Q: The target is a bacterial DsrE family protein, with this sequence: MNKLVILWTDRDKVSAENMIFMYGLNSKLKGWWDEVTLIIWGASTELTANDETIQKSVKKMIDNGVHIKACKACAENLNAVEKLESIGVEVFYIGQTLTEYLKDKDVTVLTF

The starting binder is: GNALSAEEAAMMAENMKVYRKAFKKNLADKYSEKELDKMLDELEEKAKSMTVEEYTDAFFEALIEARKER

In silico complex, binder last:
Amino acid sequence: MNKLVILWTDRDKVSAENMIFMYGLNSKLKGWWDEVTLIIWGASTELTANDETIQKSVKKMIDNGVHIKACKACAENLNAVEKLESIGVEVFYIGQTLTEYLKDKDVTVLTF
Amino acid sequence: GNALSAEEAAMMAENMKVYRKAFKKNLADKYSEKELDKMLDELEEKAKSMTVEEYTDAFFEALIEARKER
């Protein structure tokens, strides 16, 4: 199986809307990947928790079958766990899962 | 809209800067900066005839392919 994981770490809204979300959603819909996962980590946590346009885009991606996960440690530091969960993001201590993705030859991990 | 405002033109220039940064960030462990600049220059030349969506697809395709090569 060919899986894409996008590790999203910056707070740049242009990067999110015009690169990460556009490709992540479209590549899933076009069937180019068996599975697409977006990981919200670091500064993107604050952007997602506080920007309604970003939240709407994240909900759209989830509704279309993109898995969206977030680092719980980051979200706790920002008091954002409930907000992220309310929009459908899976929030947990994701370090082991990320490590497994990075070691798996069937997973492509891109970092932004 | 139909015409680019000064604000839209600035966003397009910002987009290209963001794309270059992301490309280098994901491939710096595999390619020299000169190699990456050459790849990006070639991709950006092709982008002149592309929509934003087409360019984003081509950008990711080039990025993923380059990761596989090394």

How does it sit?

A: Its first and third helices cover a hydrophobic patch formed by the target's helical Met19, Met22 and Tyr23 and its strand residues Leu110 and Phe112, with polar contacts around the rim. All structures and binding effects here are computed predictions, not experimental findings. Each step is compared with the baseline, the best design so far.

Q: Binder Asn26 touches target Leu110 and hydrogen-bonds to the Thr111 backbone, while binder Phe59 rests on target Met19. Is N26F/F59I predicted to bind more strongly or weakly?

A: Far more weakly, with no reliable pose. Phenylalanine cannot make that hydrogen bond, though either swap could be responsible.

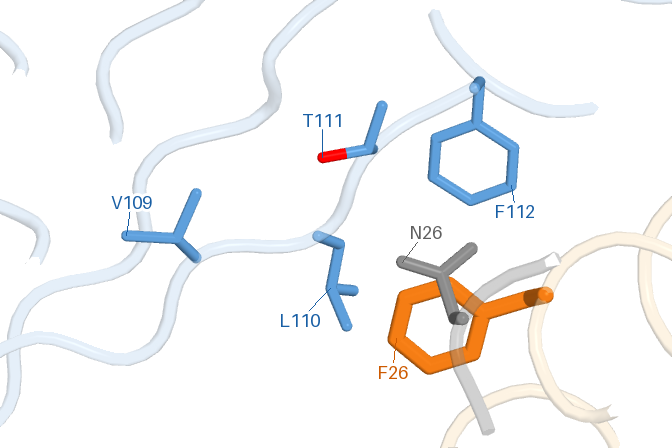
N26F near target Leu110 and Thr111, with the old side chain gray, the new one orange and target residues blue. Each close-up shows one of several predicted models, with close polar atoms joined by dashes; the text follows the consensus of the predictions, so the two can differ.

Q: Binder Asn15 hydrogen-bonds to target Asn18, and binder Arg67 grazes target Val109 and Leu110. What's N15M/R67N likely to do to binding?

A: Likely nothing, so the baseline stays. Met15 packs against target Asn18, perhaps offsetting the lost bond, and Asn67 stays peripheral.

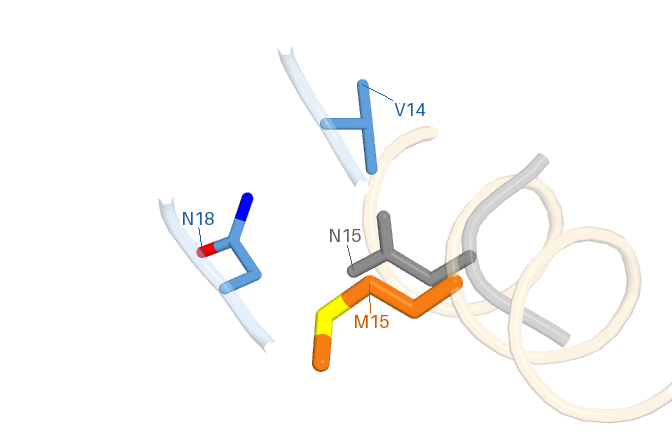
N15M beside target Val14 and Asn18.

Q: Binder Glu14 lies near target Asp12, binder Leu40 has no steady contact, and binder Arg67 skims the strand. Does E14A/L40M/R67K reduce predicted binding?

A: No, it increases it, and becomes the baseline. Ala14 removes a like-charge pairing, Lys67 settles on target Leu110, and Met40 stays off the interface. Relieved repulsion and better packing may both help.

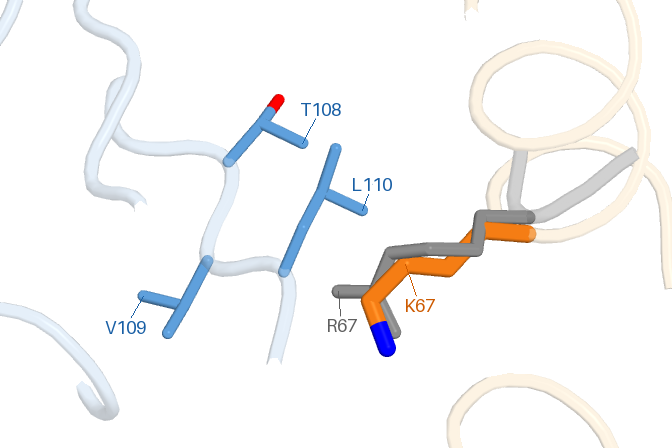
R67K beside target Thr108, Val109 and Leu110.

Q: Binder Ala22 touches target Phe112. Binder Asp57 pairs with target Lys30 and touches Trp32, and binder Phe60 spans target Met19, Tyr23, Leu110 and Phe112. Good or bad for modelled binding: A22S/D57N/F60I?

A: Bad, so it is dropped. Ser22 bonds to the target's Thr111 backbone, but Asn57 loses the salt bridge and Ile60 misses target Met19. Isoleucine may fit the patch less well than a flat ring.

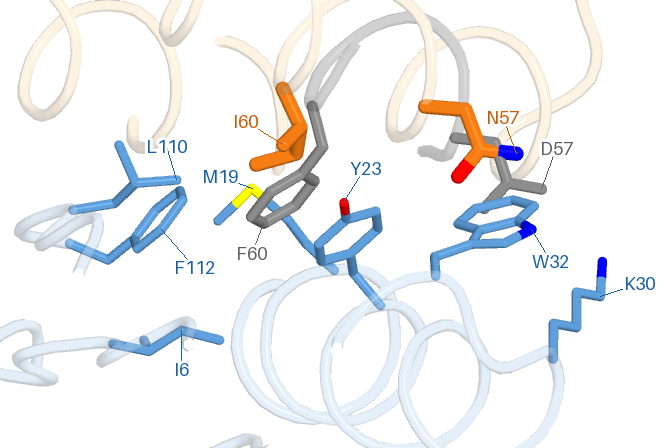
F60I and D57N among target Met19, Tyr23, Lys30, Trp32, Leu110 and Phe112.

Q: Binder Gly1 and Asn2, in the terminal loop, make no steady target contact. Is G1T/N2E a stronger or weaker predicted binder?

A: Weaker. Neither new residue engages the target, and binder Lys21 even gains a salt bridge to target Asp10. The contacts don't explain the loss.

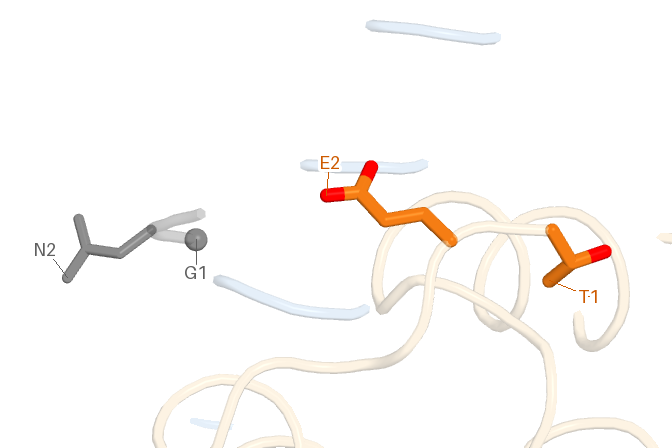
G1T and N2E, with the old binder laid onto the new pose and no target residue close enough to draw.

Q: Binder Thr56 bonds to the target's Asn18 backbone and packs against Met19, Met22 and Tyr23. Binder Phe59 touches target Met19, and binder Asn2 is free. What's N2Y/T56F/F59V likely to do?

A: Likely diminish binding sharply, and no dependable pose emerges. A ring may crowd the snug site at 56, while valine removes packing surface at 59.

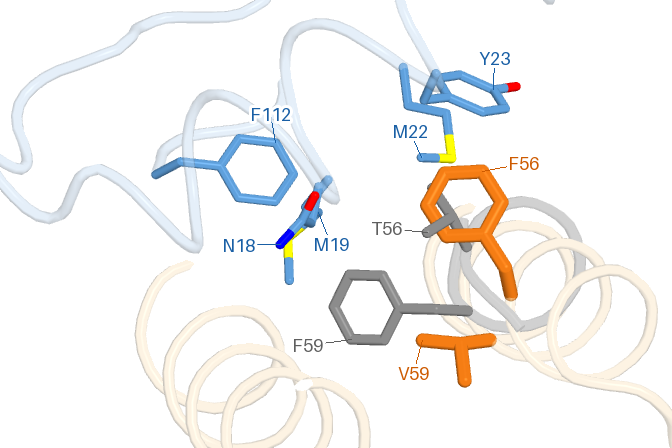
T56F and F59V near target Asn18, Met19, Met22, Tyr23 and Phe112.

Q: Binder Asp57 pairs with target Lys30, binder Phe60 fills the central patch, and binder Ile64 touches target Trp33 and Leu110. Does D57K/F60D/I64M reduce predicted binding?

A: Yes, greatly, leaving the pose uncertain. Aspartate would bury a charge among hydrophobic side chains, and lysine would face target Lys30. Either could be costly.

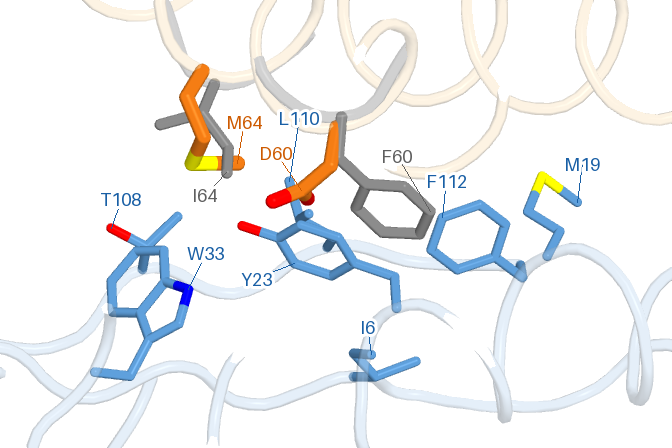
F60D and I64M laid onto the earlier pose, near target Tyr23, Trp33, Leu110 and Phe112.

Q: Binder Asn15 now grazes target Val14 and Asn18. Binder Glu53 touches target Met22, hydrogen-bonds to target Asn26 and pairs with Lys30, while binder Leu63 meets target Leu110. Good or bad: N15G/E53F/L63F?

A: Very bad for predicted binding. Phe63 additionally reaches target Phe112, but Phe53 keeps only the Met22 contact and Gly15 hardly touches anything. The lost polar links probably matter, and glycine may loosen the helix.

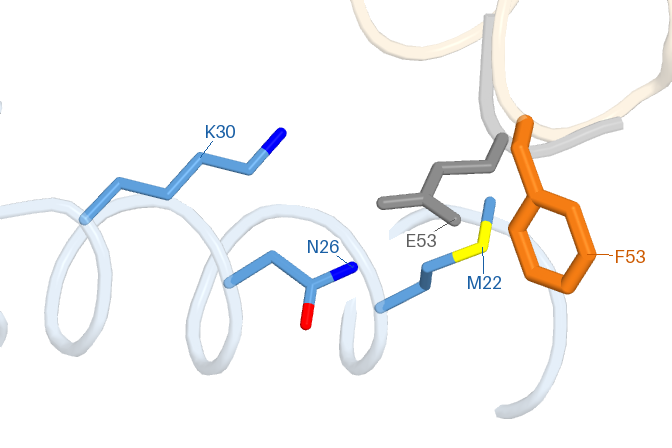
E53F beside target Met22, Asn26 and Lys30.

Q: Binder Phe23 has no steady target contact, and binder Asp57 still meets target Lys30 and Trp32. Is F23A/D57N stronger or weaker?

A: Stronger, as modelled, and it is carried forward. Ala23 stays clear, and Asn57 keeps target Trp32 without the salt bridge. Some hydrogen bonds go, but binder Ala14 gains target Val14, and binder Val18 and Lys21 engage target Asp10. The first helix may reseat itself. Asn57 is evidently tolerable, which points suspicion for its earlier setback toward F60I or A22S.

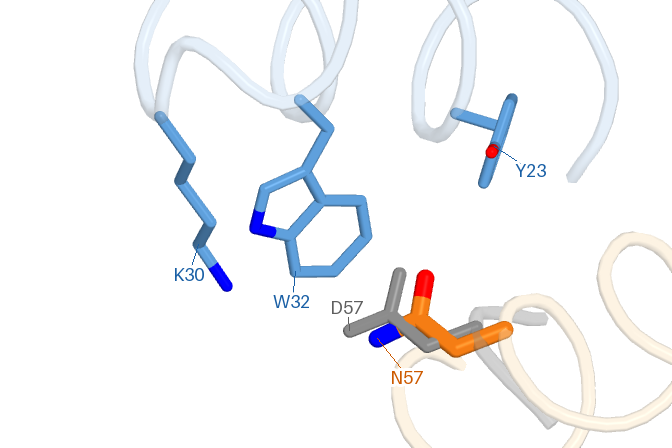
D57N beside target Tyr23, Lys30 and Trp32.

Q: Binder Asn15 now packs on target Met19, and binder Asn26 holds target Leu110 and Thr111. What's N15Y/N26L likely to do?

A: Likely cut binding severely, with no trustworthy pose. Leucine is close to asparagine in size but cannot bond to the target's backbone, and tyrosine may be too bulky.

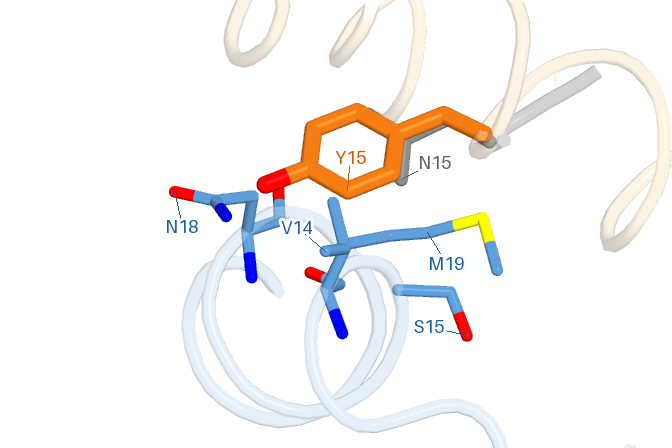
N15Y laid onto the earlier pose, near target Val14, Ser15, Asn18 and Met19.

Q: Binder Tyr19 leans on target Met19. Does Y19A reduce predicted binding?

A: No, it increases it greatly, giving a new baseline. Ala19 still touches target Met19, binder Asn15 gains a bond to the target's Asn18 backbone, and binder Leu63 packs on target Leu110. This lone swap earns the credit, perhaps because the ring obstructs a closer fit.

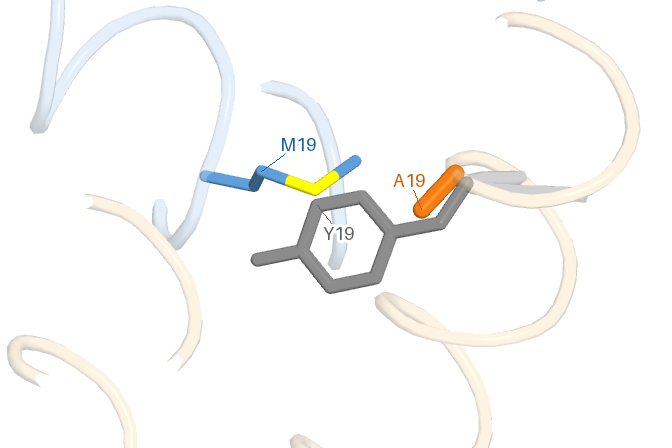
Y19A beside target Met19.

Q: Binder Met11 lies on target Val14 and Asn18, binder Val52 brushes target Asn18 and Met22, and binder Thr56 touches target Met19. Good or bad: M11Q/V52I/T56V?

A: Bad, by prediction. Gln11 bonds to target Asn18 and Val56 adds target Met22, but Ile52 stays marginal. Binder Val18 leaves target Asp10 and Asp12, and binder Ala19 leaves target Met19, suggesting a shifted first helix.

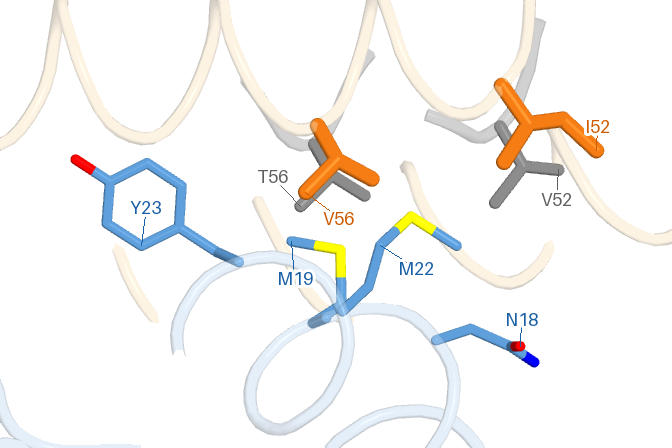
T56V and V52I near target Asn18, Met19, Met22 and Tyr23.

Q: Binder Ala9 has no steady contact, while binder Met11 and Thr56 sit as before. Is A9Q/M11Q/T56V stronger or weaker?

A: Stronger in the prediction, so it becomes the baseline. Gln9 stays free, Gln11 packs on target Val14 and Asn18, and Val56 covers target Met19 and Met22. Valine has threonine's shape without the hydroxyl, which should suit methionines. The reversal from the previous step implicates omitting V52I, adding A9Q, or both.

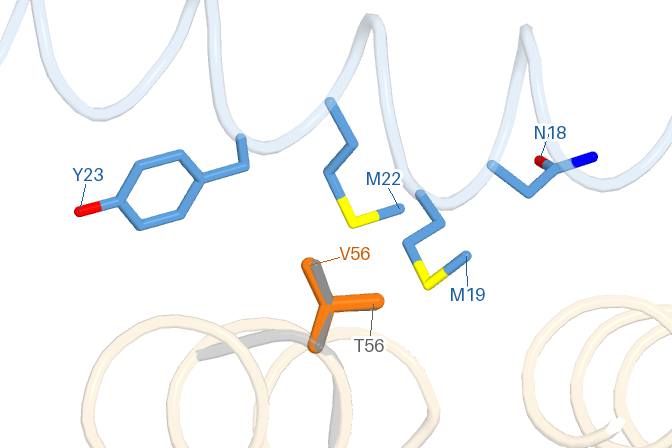
T56V among target Asn18, Met19, Met22 and Tyr23.

Q: Binder Asn15 bonds to the target's Asn18 backbone and touches Met19. Binder Val56 covers the methionines, and binder Phe59 now meets target Phe112. What's N15Y/V56L/F59L likely to do?

A: Likely diminish binding greatly. Tyr15 keeps packing but loses the bond, Leu56 misses target Met22, and Leu59 only skims target Met19. Binder Gln11 and Ala14 also lose contacts, as though extra bulk lifts the first helix.

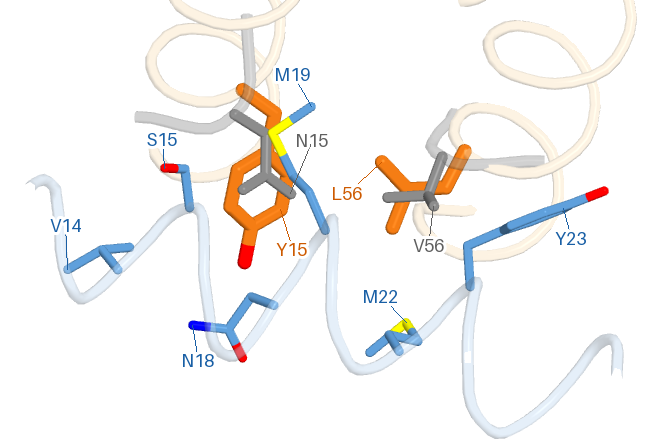
N15Y and V56L near target Val14, Asn18, Met19 and Met22.

Q: Binder Val56 sits on target Met19 and Met22, and binder Phe60 on target Tyr23, Leu110 and Phe112. Does V56W/F60W reduce predicted binding?

A: Yes, greatly. Both tryptophans bond to the target's backbone, and Trp60 reaches as far as target Ile6. Yet binder Gln11, Ala14 and Asn15 lose contacts, so the rings may wedge the partners apart.

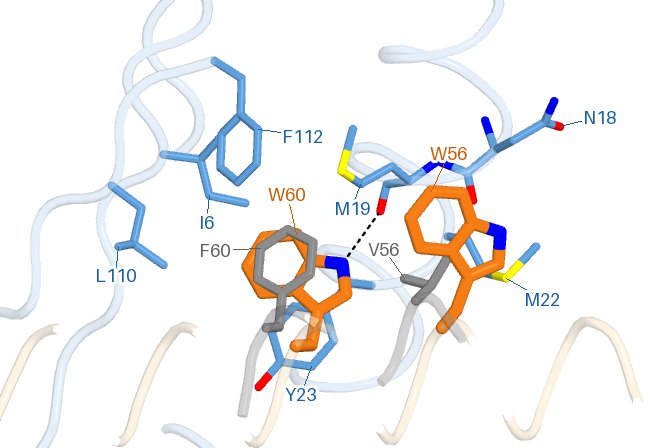
F60W and V56W among target Ile6, Asn18, Met19, Met22, Tyr23, Leu110 and Phe112.

Q: Binder Glu65, on the third helix, has no steady target contact. Good or bad: E65A?

A: Neither, in predicted binding, and it is not kept. Ala65 also stays off the interface. Binder Lys25 loses a hydrogen bond to target Thr9 at no evident cost.

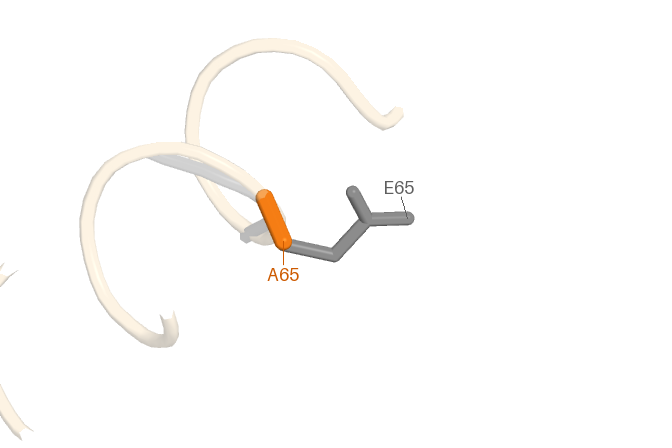
E65A, with no target residue close enough to draw.

Q: Binder Asn15 holds the target's Asn18 backbone and Met19, and binder Leu63 touches target Leu110. Is N15D/L63M stronger or weaker?

A: Weaker, as computed. Both keep their packing, but Asp15 loses the hydrogen bond, plausibly because a carboxylate cannot donate one. Binder Ala19 also slips off target Met19, and binder Ile64 off target Leu110.

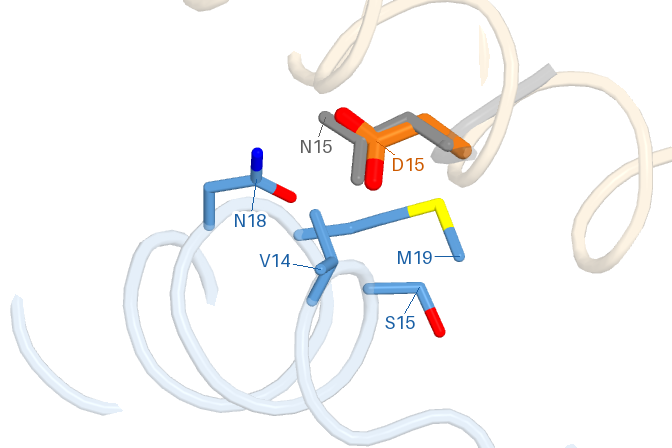
N15D near target Val14, Ser15, Asn18 and Met19.

Q: Binder Gln11 touches target Val14 and Asn18, binder Ala14 touches target Val14, and binder Ala22 touches target Phe112. What's Q11K/A14E/A22K likely to do?

A: Likely weaken binding substantially. Lys22 gains a salt bridge to target Asp10, but Lys11 and Glu14 largely lose target Val14, and binder Asn15 loses its hold. Long charged side chains may fit this close-packed face poorly.

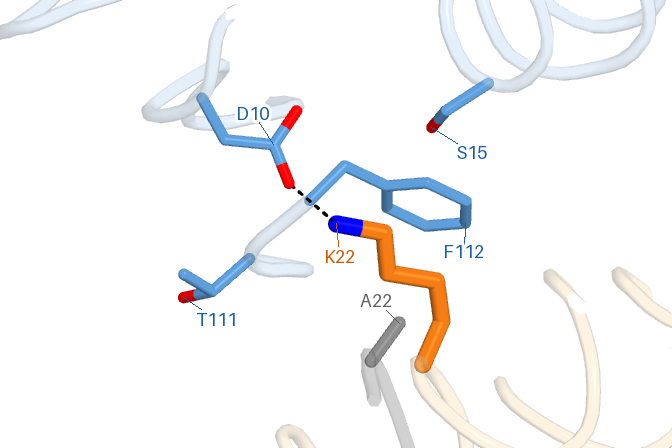
A22K near target Asp10, Ser15, Thr111 and Phe112.

Q: Binder Lys21 pairs with target Asp10, binder Glu53 with target Lys30 and Asn26, and binder Val56 covers the methionines. Does K21E/E53K/V56A reduce predicted binding?

A: Yes, drastically, and no convincing pose remains. Both charge reversals would turn attraction into repulsion, while alanine would remove packing. Their shares cannot be separated.

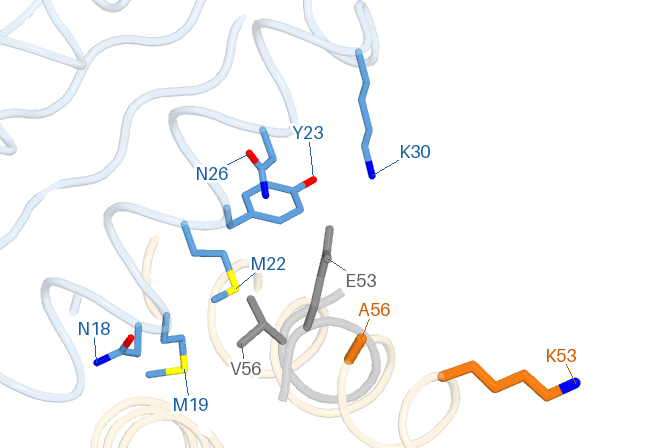
E53K and V56A laid onto the earlier pose, near target Met19, Met22, Asn26 and Lys30.

Q: Which design comes out best?

A: The one carrying A9Q/M11Q/E14A/Y19A/F23A/L40M/T56V/D57N/R67K. It has a confidently modelled interface and is predicted to bind far better than the start.

Its sequence is: GNALSAEEQAQMAANMKVARKAAKKNLADKYSEKELDKMMDELEEKAKSMTVEEYVNAFFEALIEAKKER

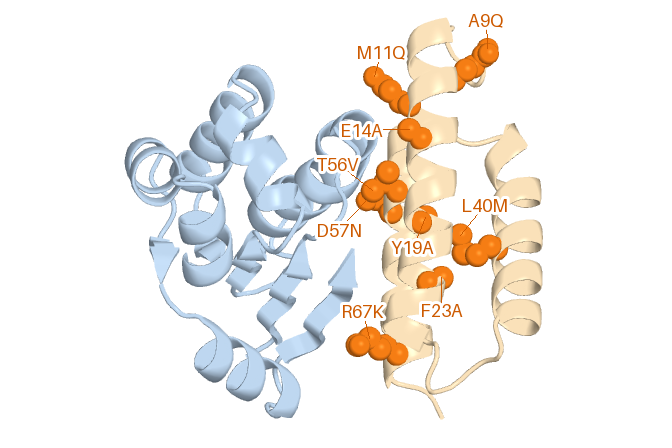
The final complex, with the target pale blue, the binder pale orange and side chains that differ from the start as orange spheres.

Q: What does this target want from a binder?

A: The predictions favor a close-fitting hydrophobic center. Binder Val56 suits target Met19 and Met22, binder Phe59 and Phe60 cover the patch around target Tyr23, Leu110 and Phe112, and binder Leu63 and Ile64 extend it toward target Trp33. Along the first helix they favor small side chains at binder positions 14, 19 and 22, with the clearest evidence for Ala19.

At the rim, they favor binder Asn15 and Asn26 bonding to the target's backbone, binder Lys21 facing target Asp10, and binder Glu53 facing target Lys30. They disfavor large rings at binder positions 15, 19 and 56, charge at 60, and like charges across the interface. Since most swaps come in groups, these preferences are largely inferences, and added contacts seem to help only when the rest of the binder stays seated.